# Tuning a nanobody against a Sinomonas PqqD family protein

The target is a PqqD family protein from Sinomonas: MMPIWRRSGLVAEVLGDGGESVALLNLRANRPIVLKGSAMVIWSLVDGVRTDGDILAELRDEYGTEAPPDLEAQLAAFLGQLAEQGLVEAVPAETVEPEAAR

The starting binder is a nanobody (VHH): QVQLVETGGGLVQAGGSLRLSCVASGGTFSIEGLGWFRQAPGKERDFVAGIILSNNRTYYQDSVKGRFTISRDNAKNTVYLQMNSLKPEDTAVYYCKAVITYAEGPGELHVVWGRGTLVTVSS

Structure prediction before any mutation:
Amino acid sequence: MMPIWRRSGLVAEVLGDGGESVALLNLRANRPIVLKGSAMVIWSLVDGVRTDGDILAELRDEYGTEAPPDLEAQLAAFLGQLAEQGLVEAVPAETVEPEAAR
Amino acid sequence: QVQLVETGGGLVQAGGSLRLSCVASGGTFSIEGLGWFRQAPGKERDFVAGIILSNNRTYYQDSVKGRFTISRDNAKNTVYLQMNSLKPEDTAVYYCKAVITYAEGPGELHVVWGRGTLVTVSS
């Protein structure tokens, strides 16, 4: 199952460090999360269209031969952590009917 | 240091309306988001409504949709909660919570809570 990932509603967002970090907070939560580096890249890829497989492919393309061997597990764990913080949510891709080429 | 003050609470009959205000003061800052929460006697504090000020996106607890409206006045650092068609079940202390950035700060989010205002809806 390769869910589509989208950002949760009611997330306050501000760029820091001259655009080198992003601070995030769901208004229902009390503790902000600060993302830098690859975490910011992952956040930028959570768009309500990409599956976790799509995000993984983009990350592998960006890292090239320097990709950690456990990148898939790291991505899954990170998206899970963001979901627990109310920042992202998984939507089952099976609810979207694929369009056949015409 | 930023402070939030809620006003507009009071006693109202069922079916009536109140407008709460949350005024932020105490420095140079921007409000990035604001939420209204309420705590009824013997219950935990629950989310009621929220607004993200950069894009005016709003969010409401299901039990208040269509009855409550959140809005803002950026010039006054004030966010409002218009509460219509009030029910005895809406009786609670209402709190505002703001997520802010300081104008001279490093782009960090800070959470500030108000002290609350009591709303009592009589049957």

The site combines target strand residues, including Val11, Ala12, Val14 and Ala23 to Leu25, with loop residues such as Leu10 and Leu27 to Asn30. The nanobody meets it with CDR2, CDR3 and framework Phe47. Numbering is sequential along each chain and follows no antibody scheme.

All structures and binding outcomes here come from computation, not measurement. Each mutant is built on, and compared with, the best design so far: the incumbent.

## 1. p.Ile52Trp and p.Leu109Ile

The binder's Ile52 (CDR2) rests against target Leu10, Val11 and Leu27, while its Leu109 (CDR3) covers target Ala12, Val14, Ala23 to Leu25 and Pro32. With both changed, the predicted interaction suffers badly.

No reliable binding arrangement emerges. One change adds a bulky ring and the other moves a branch toward the backbone; this mutant cannot separate their effects.

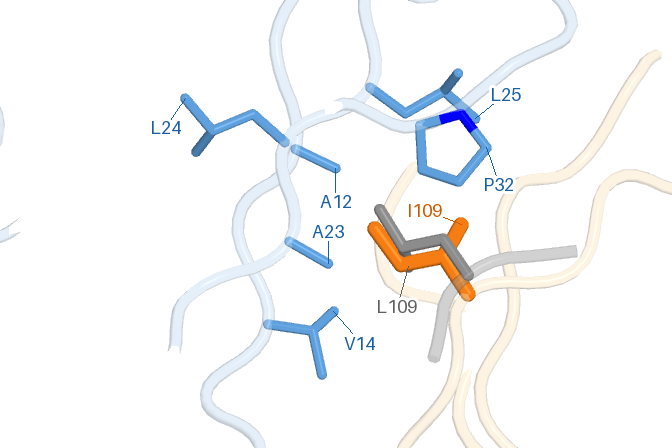
The p.Leu109Ile change by target Ala12, Val14, Leu25 and Pro32, with the old side chain gray, the new one orange and target residues blue. Only one of the repeated predictions is pictured each time, with dashes for its possible hydrogen bonds; the text goes by what most predictions agree on, which may be fewer bonds.

## 2. p.Gly107Tyr

Gly107 in CDR3 only grazes target Val14, Leu15, Gly16 and Ala23. With tyrosine there, the modelled association is disfavored relative to the incumbent.

The ring lies against target Gly16. It may be too large to settle along this stretch, though the contacts alone don't explain the loss.

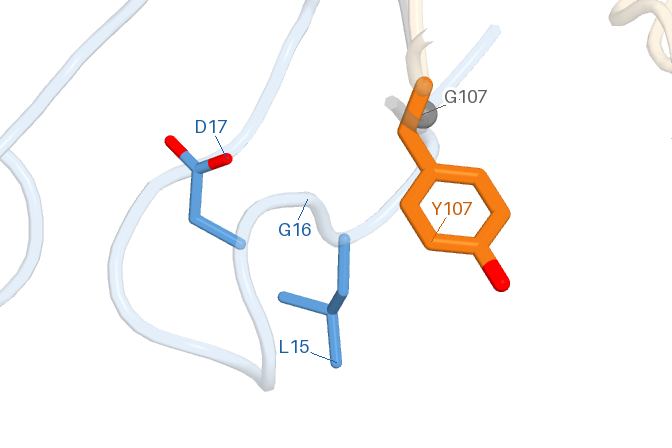
The p.Gly107Tyr change by target Leu15, Gly16 and Asp17.

## 3. p.Val99Trp

Val99 in CDR3 sits on a hydrophobic patch formed by target Ala12, Leu25 and Leu27. Owing to p.Val99Trp, the complex is predicted to weaken sharply.

The binder's placement becomes uncertain. Tryptophan is hydrophobic too, but probably needs much more room than the patch offers.

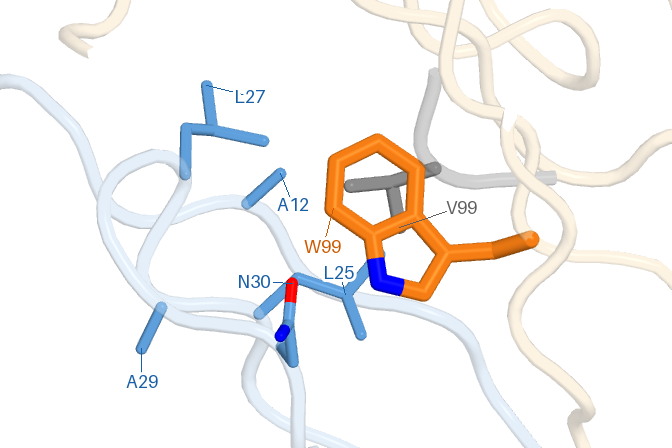
The p.Val99Trp change by target Ala12, Leu25 and Leu27.

## 4. p.Ile52Trp

This time only the binder's Ile52, which touches target Leu10, Val11 and Leu27, is replaced. The prediction flags a possible large affinity loss.

No dependable pose is found, plausibly because the rigid indole crowds those residues. This change suffices to reproduce mutant 1's result, leaving the effect of p.Leu109Ile unknown.

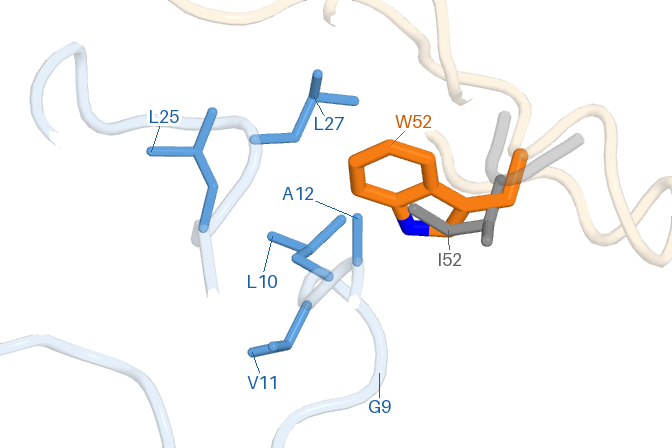
The p.Ile52Trp change by target Leu10, Val11 and Leu27.

## 5. p.Gly107Thr

The binder's Gly107 has no side chain to offer target Val14 to Gly16 or Ala23, which it brushes. Engineered into the incumbent, threonine tightens predicted binding, and the change carries forward.

Thr107 packs against target Val14. A compact side chain seems able to engage this stretch without tyrosine's bulk, and replacing glycine may also steady the loop.

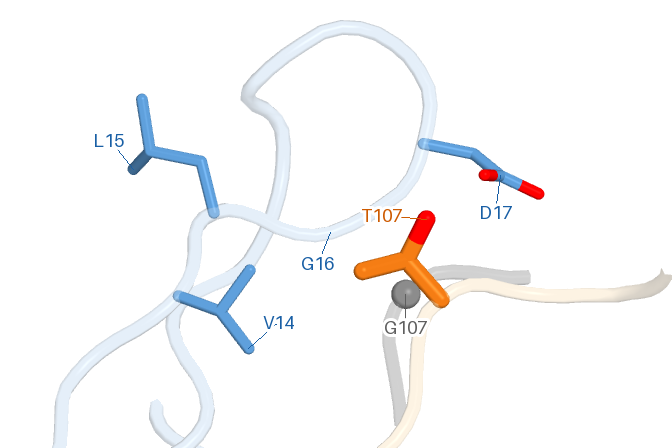
The p.Gly107Thr change by target Val14 to Asp17.

## 6. p.Val99Tyr and p.Thr107Ser

In CDR3, Val99 contacts target Ala12, Leu25 and Leu27, and Thr107 contacts target Val14. This mutant's computed binding underperforms the incumbent's by a wide margin.

The complex cannot be modelled with confidence. Given mutant 3, a ring at 99 is the likelier cause, but losing threonine's methyl group could contribute.

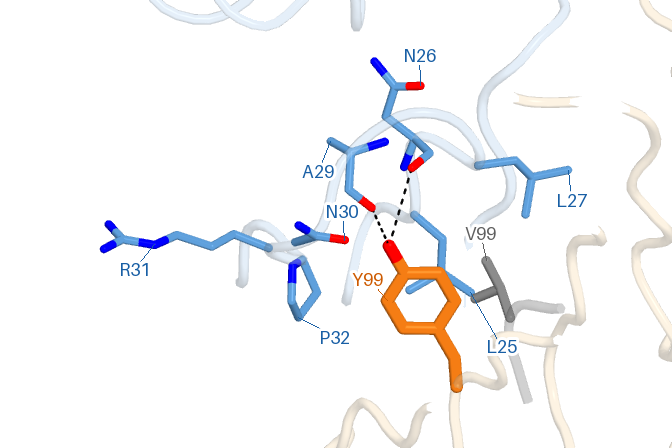
The p.Val99Tyr change by target Leu25, Leu27 and Asn30.

## 7. p.Val99Ile

This change adds one carbon to the binder's Val99, over target Ala12, Leu25 and Leu27. The predicted interaction benefits, making this the new incumbent.

Ile99 touches the same three residues, while binder Ile52 loses contact with target Leu27. The extra carbon probably fills the space more snugly without the crowding of a ring.

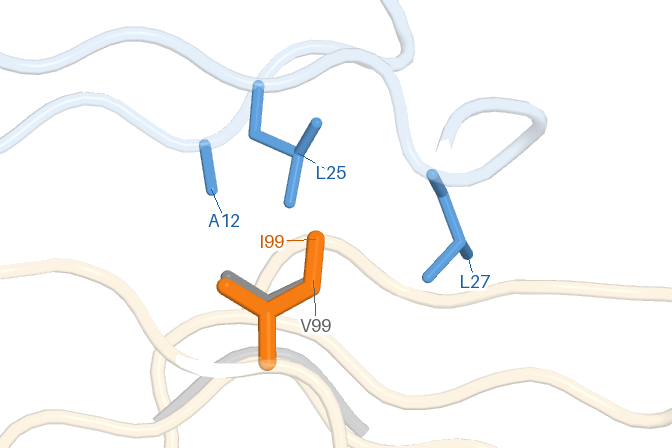
The p.Val99Ile change by target Ala12, Leu25 and Leu27.

## 8. p.Gly35Lys

Gly35 in CDR1 makes only glancing contact with target Leu27. For the binder carrying lysine, the computed association is strongly disfavored.

No trustworthy pose results. A long, charged side chain would presumably be squeezed against the leucine, with poor access to water.

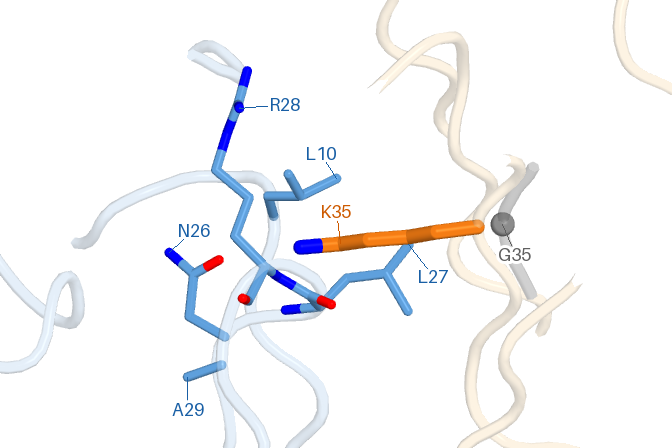
The p.Gly35Lys change, overlaid on the incumbent's pose, by target Asn26 to Ala29.

## 9. p.Gly50Asn

Gly50 in CDR2 also lies at the edge of contact with target Leu27. With asparagine in its place, the modelled complex weakens greatly.

Asn50 presses against that leucine, and binder Thr107 picks up target Gly16. More contact need not help: the glycine probably leaves room for Leu27, and an amide is a poor partner for a hydrocarbon side chain.

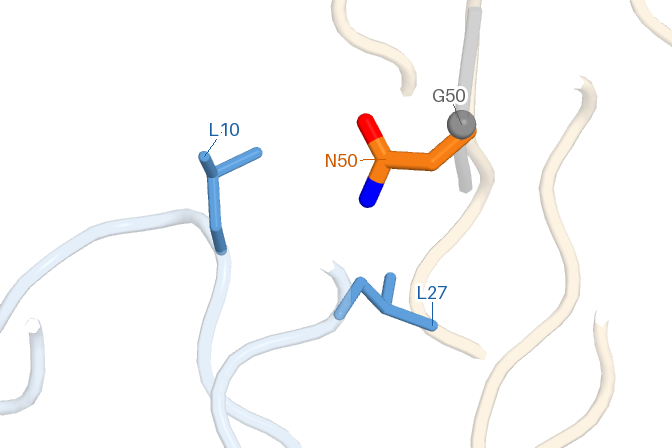
The p.Gly50Asn change by target Leu10 and Leu27.

## 10. p.Ile52Met

The incumbent's Ile52 lies against target Leu10, Val11 and Ala12. Methionine is flagged as likely to leave predicted affinity about the same, so isoleucine stays.

Met52 keeps those contacts and reaches target Leu27, while binder Leu109 touches target Ala12. A flexible hydrophobic chain apparently fits where tryptophan does not, though its added reach brings no clear gain.

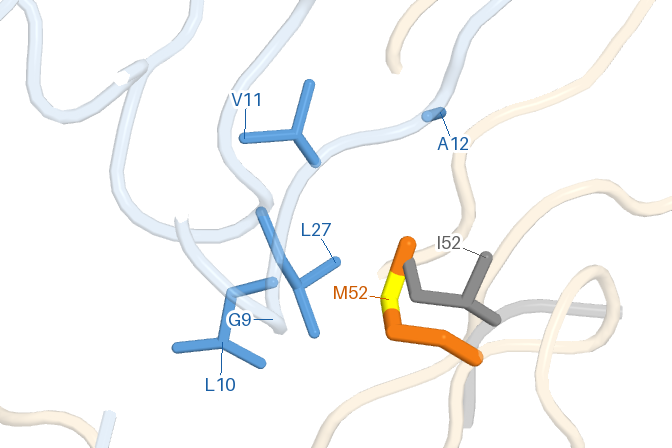
The p.Ile52Met change by target Leu10, Val11, Ala12 and Leu27.

## 11. p.Thr107Asn

The binder's Thr107 leans on target Val14. Swapping in asparagine roughly preserves predicted binding, and threonine is retained.

Asn107 hydrogen-bonds to the backbone of target Leu15 and, through its own backbone, to target Asp17. Binder Asn55 also bonds to the backbone of target Gly9, and binder Leu109 meets target Ala12. These gains may simply offset the lost Val14 packing.

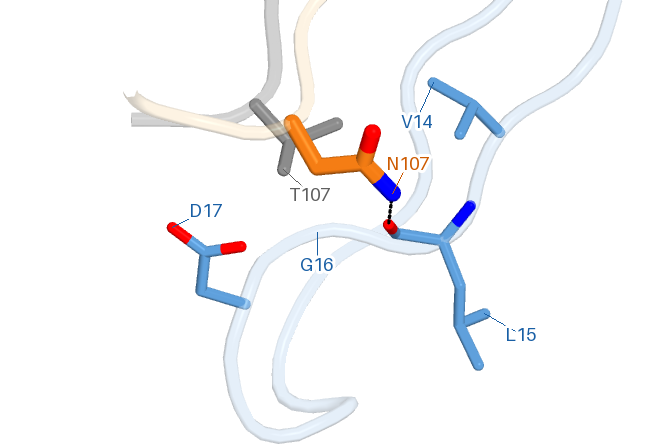
The p.Thr107Asn change by target Val14 to Asp17.

## 12. p.Val111Ala

Val111 in CDR3 rests on target Asn30. The alanine mutant's modelled binding parallels the incumbent's, and the change is not kept.

Ala111 still reaches that asparagine, and binder Trp113 gains a hydrogen bond to it, while binder Leu109 loses target Pro32. Valine's extra bulk seems dispensable, or is compensated by these shifts.

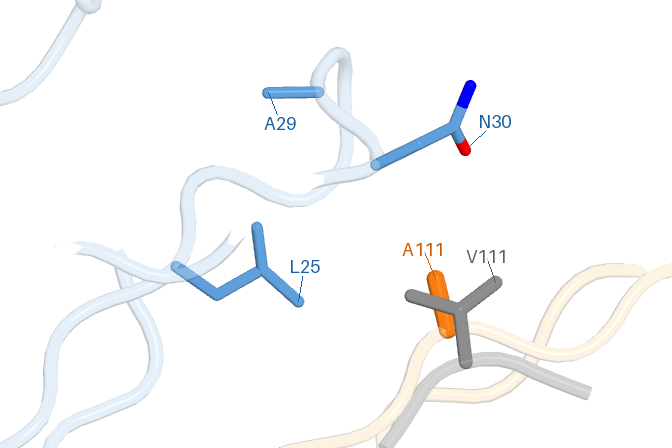
The p.Val111Ala change by target Leu25, Ala29 and Asn30.

## 13. p.Tyr59Ile and p.Lys97Ser

Tyr59 in CDR2 covers target Gly9 and Leu10 and hydrogen-bonds to the Gly9 backbone. Lys97 in CDR3 bonds to target Asn30 and the backbones of target Leu27 and Ala29. The predicted interaction suffers severely.

Ile59 retains only Leu10, and Ser97 scarcely reaches Leu27, although binder Val111 gains target Leu25. Losing the hydrogen bonds is a likely cause, but neither change is tested alone.

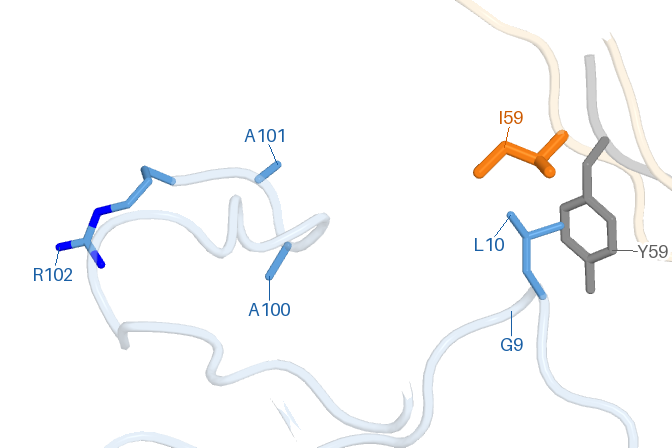
The p.Tyr59Ile change by target Gly9 and Leu10.

## 14. p.Leu34Glu

Leu34 in CDR1 just brushes target Leu27. With glutamate, the computed association is on par with the incumbent, which stands.

Glu34 makes equally little contact. Its side chain probably points away from the target, so the prediction says little about whether the nanobody's own fold tolerates the charge.

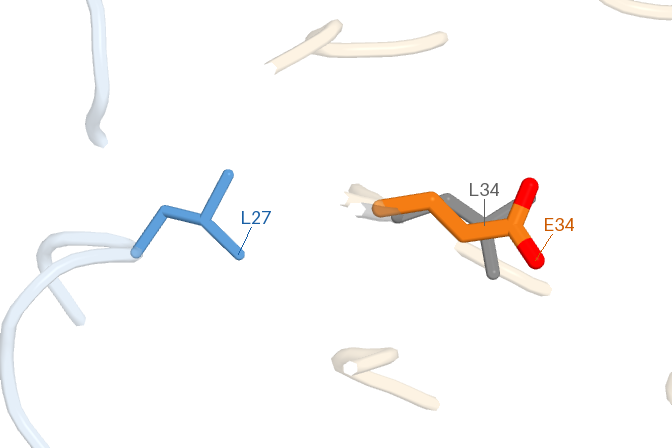
The p.Leu34Glu change by target Leu27.

## 15. p.Ile99Val and p.Val111Ile

The binder's Ile99 sits on target Ala12, Leu25 and Leu27, and its Val111 on target Asn30. Owing to the pair of changes, the predicted complex weakens.

Val99 keeps the same partners, Ile111 adds target Leu25, and binder Ile52 regains target Leu27. Undoing mutant 7 probably costs packing that these additions do not replace, though Ile111's own effect is unresolved.

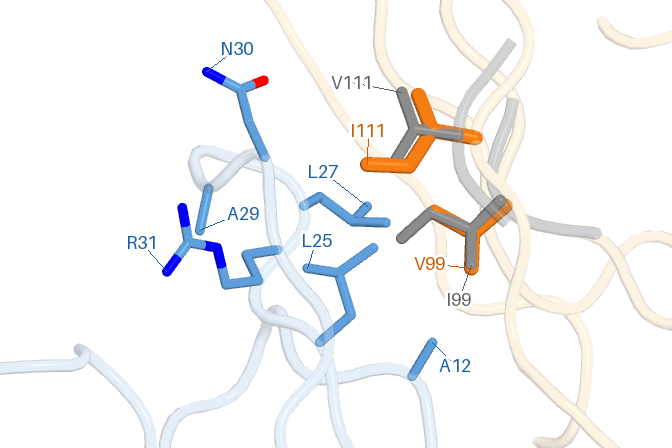
The p.Ile99Val and p.Val111Ile changes by target Ala12, Leu25, Leu27 and Asn30.

## 16. p.Ile99Val and p.Gly105Glu

Within CDR3, Ile99 contacts target Ala12, Leu25 and Leu27, while Gly105 has no lasting target contact. The prediction flags a possible affinity loss.

Val99 touches the same residues, and Glu105 finds no steady partner. Binder Ile52 regains target Leu27, and binder Thr107 shifts from target Val14 to Gly16. The result fits a preference for isoleucine at 99, although glutamate might also alter the loop.

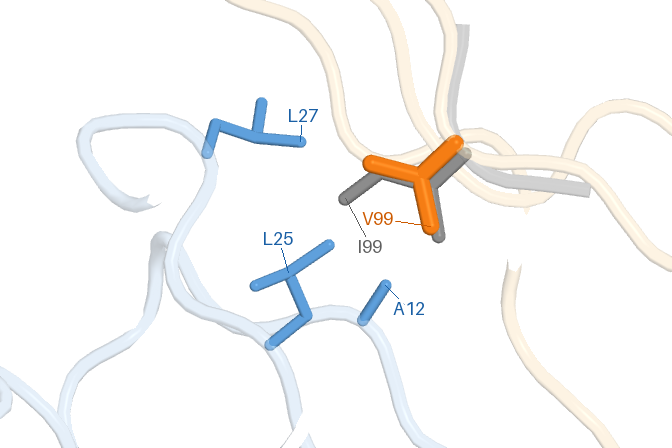
The p.Ile99Val change by target Ala12, Leu25 and Leu27.

## 17. p.Asn55Lys and p.Thr58Ala

Neither Asn55 nor Thr58, both in CDR2, touches the target consistently. Engineered in together, the changes tighten predicted binding, and both carry forward.

Lys55 lies along target Gly9 and hydrogen-bonds to the backbones of target Ser8 and Val11, while binder Leu109 gains target Ala12. Ala58 still has no steady contact. Lysine's reach toward backbone carbonyls is a plausible explanation, but the two changes are never separated.

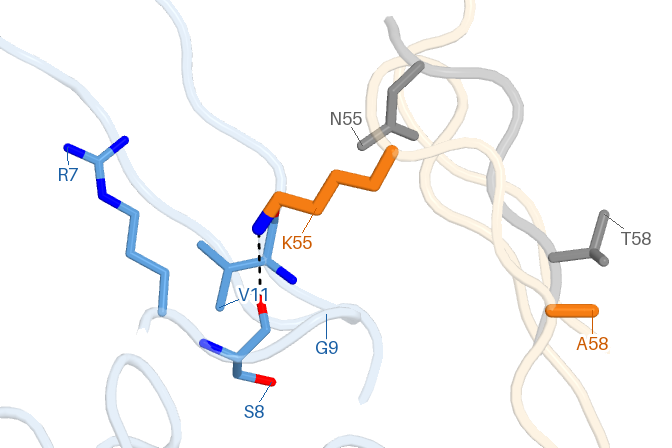
The p.Asn55Lys and p.Thr58Ala changes by target Arg7, Ser8, Gly9 and Val11.

## 18. p.Ile52Tyr and p.Lys55His

The binder's Ile52 contacts target Leu10 to Ala12, and its Lys55 lies on target Gly9, bonding to the Ser8 and Val11 backbones. This mutant's modelled binding falls far short of the incumbent's.

Tyr52 touches target Gly9, Val11 and Ala12 and bonds to the Val11 backbone, but loses Leu10. His55 merely skims Gly9, and binder Thr107 gains hydrogen bonds to target Asp17. Ring bulk at 52, the loss of lysine's bonds, or both could be responsible.

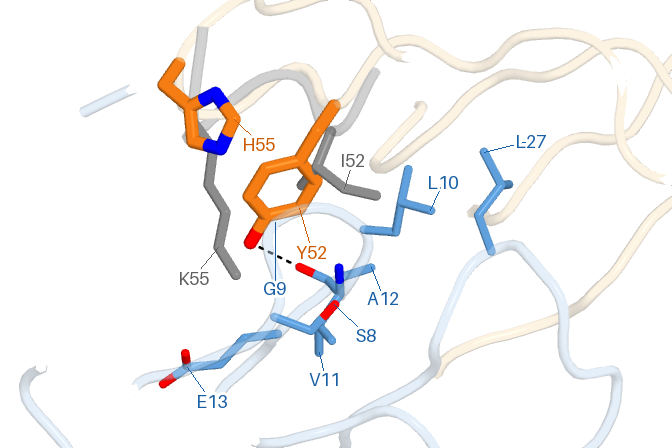
The p.Ile52Tyr and p.Lys55His changes by target Ser8 to Ala12.

## What this target wants

The best design is mutant 17, carrying p.Asn55Lys, p.Thr58Ala, p.Val99Ile and p.Gly107Thr. It has a confidently modelled interface and is predicted to bind far better than the starting nanobody.

Its sequence is: QVQLVETGGGLVQAGGSLRLSCVASGGTFSIEGLGWFRQAPGKERDFVAGIILSKNRAYYQDSVKGRFTISRDNAKNTVYLQMNSLKPEDTAVYYCKAIITYAEGPTELHVVWGRGTLVTVSS

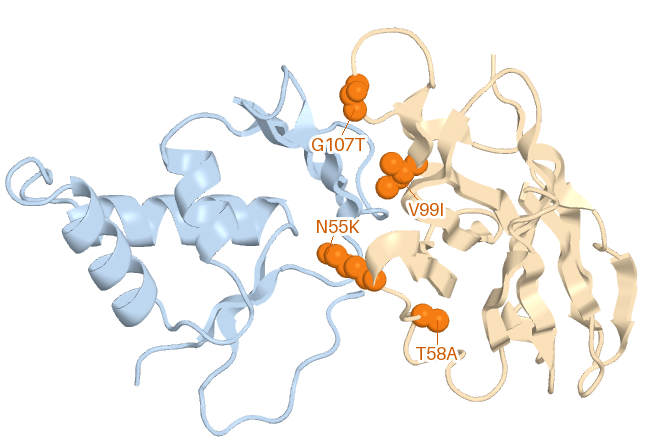
The final complex, with the target pale blue, the binder pale orange and side chains that differ from the start as orange spheres.

The predictions favor medium-sized, non-aromatic hydrophobic residues at the center: isoleucine at binder position 99 over target Ala12, Leu25 and Leu27, and isoleucine or methionine at 52 against target Leu10 to Ala12. Binder Leu109 spans a broad hydrophobic surface, Thr101 meets target Val14, and framework Phe37 and Phe47 pack on target Arg28, though none is changed in isolation.

Around that center, the favored design uses lysines at binder positions 55 and 97 to reach the target's backbone, with Tyr59 over target Gly9 and Leu10; the evidence for all three comes from paired changes. Binder position 107 suits a compact polar residue, threonine or asparagine, while 111 tolerates alanine.

The predictions argue against large rings at binder positions 52, 99 and 107, and for keeping glycine at 35 and 50, where target Leu27 appears to need the room.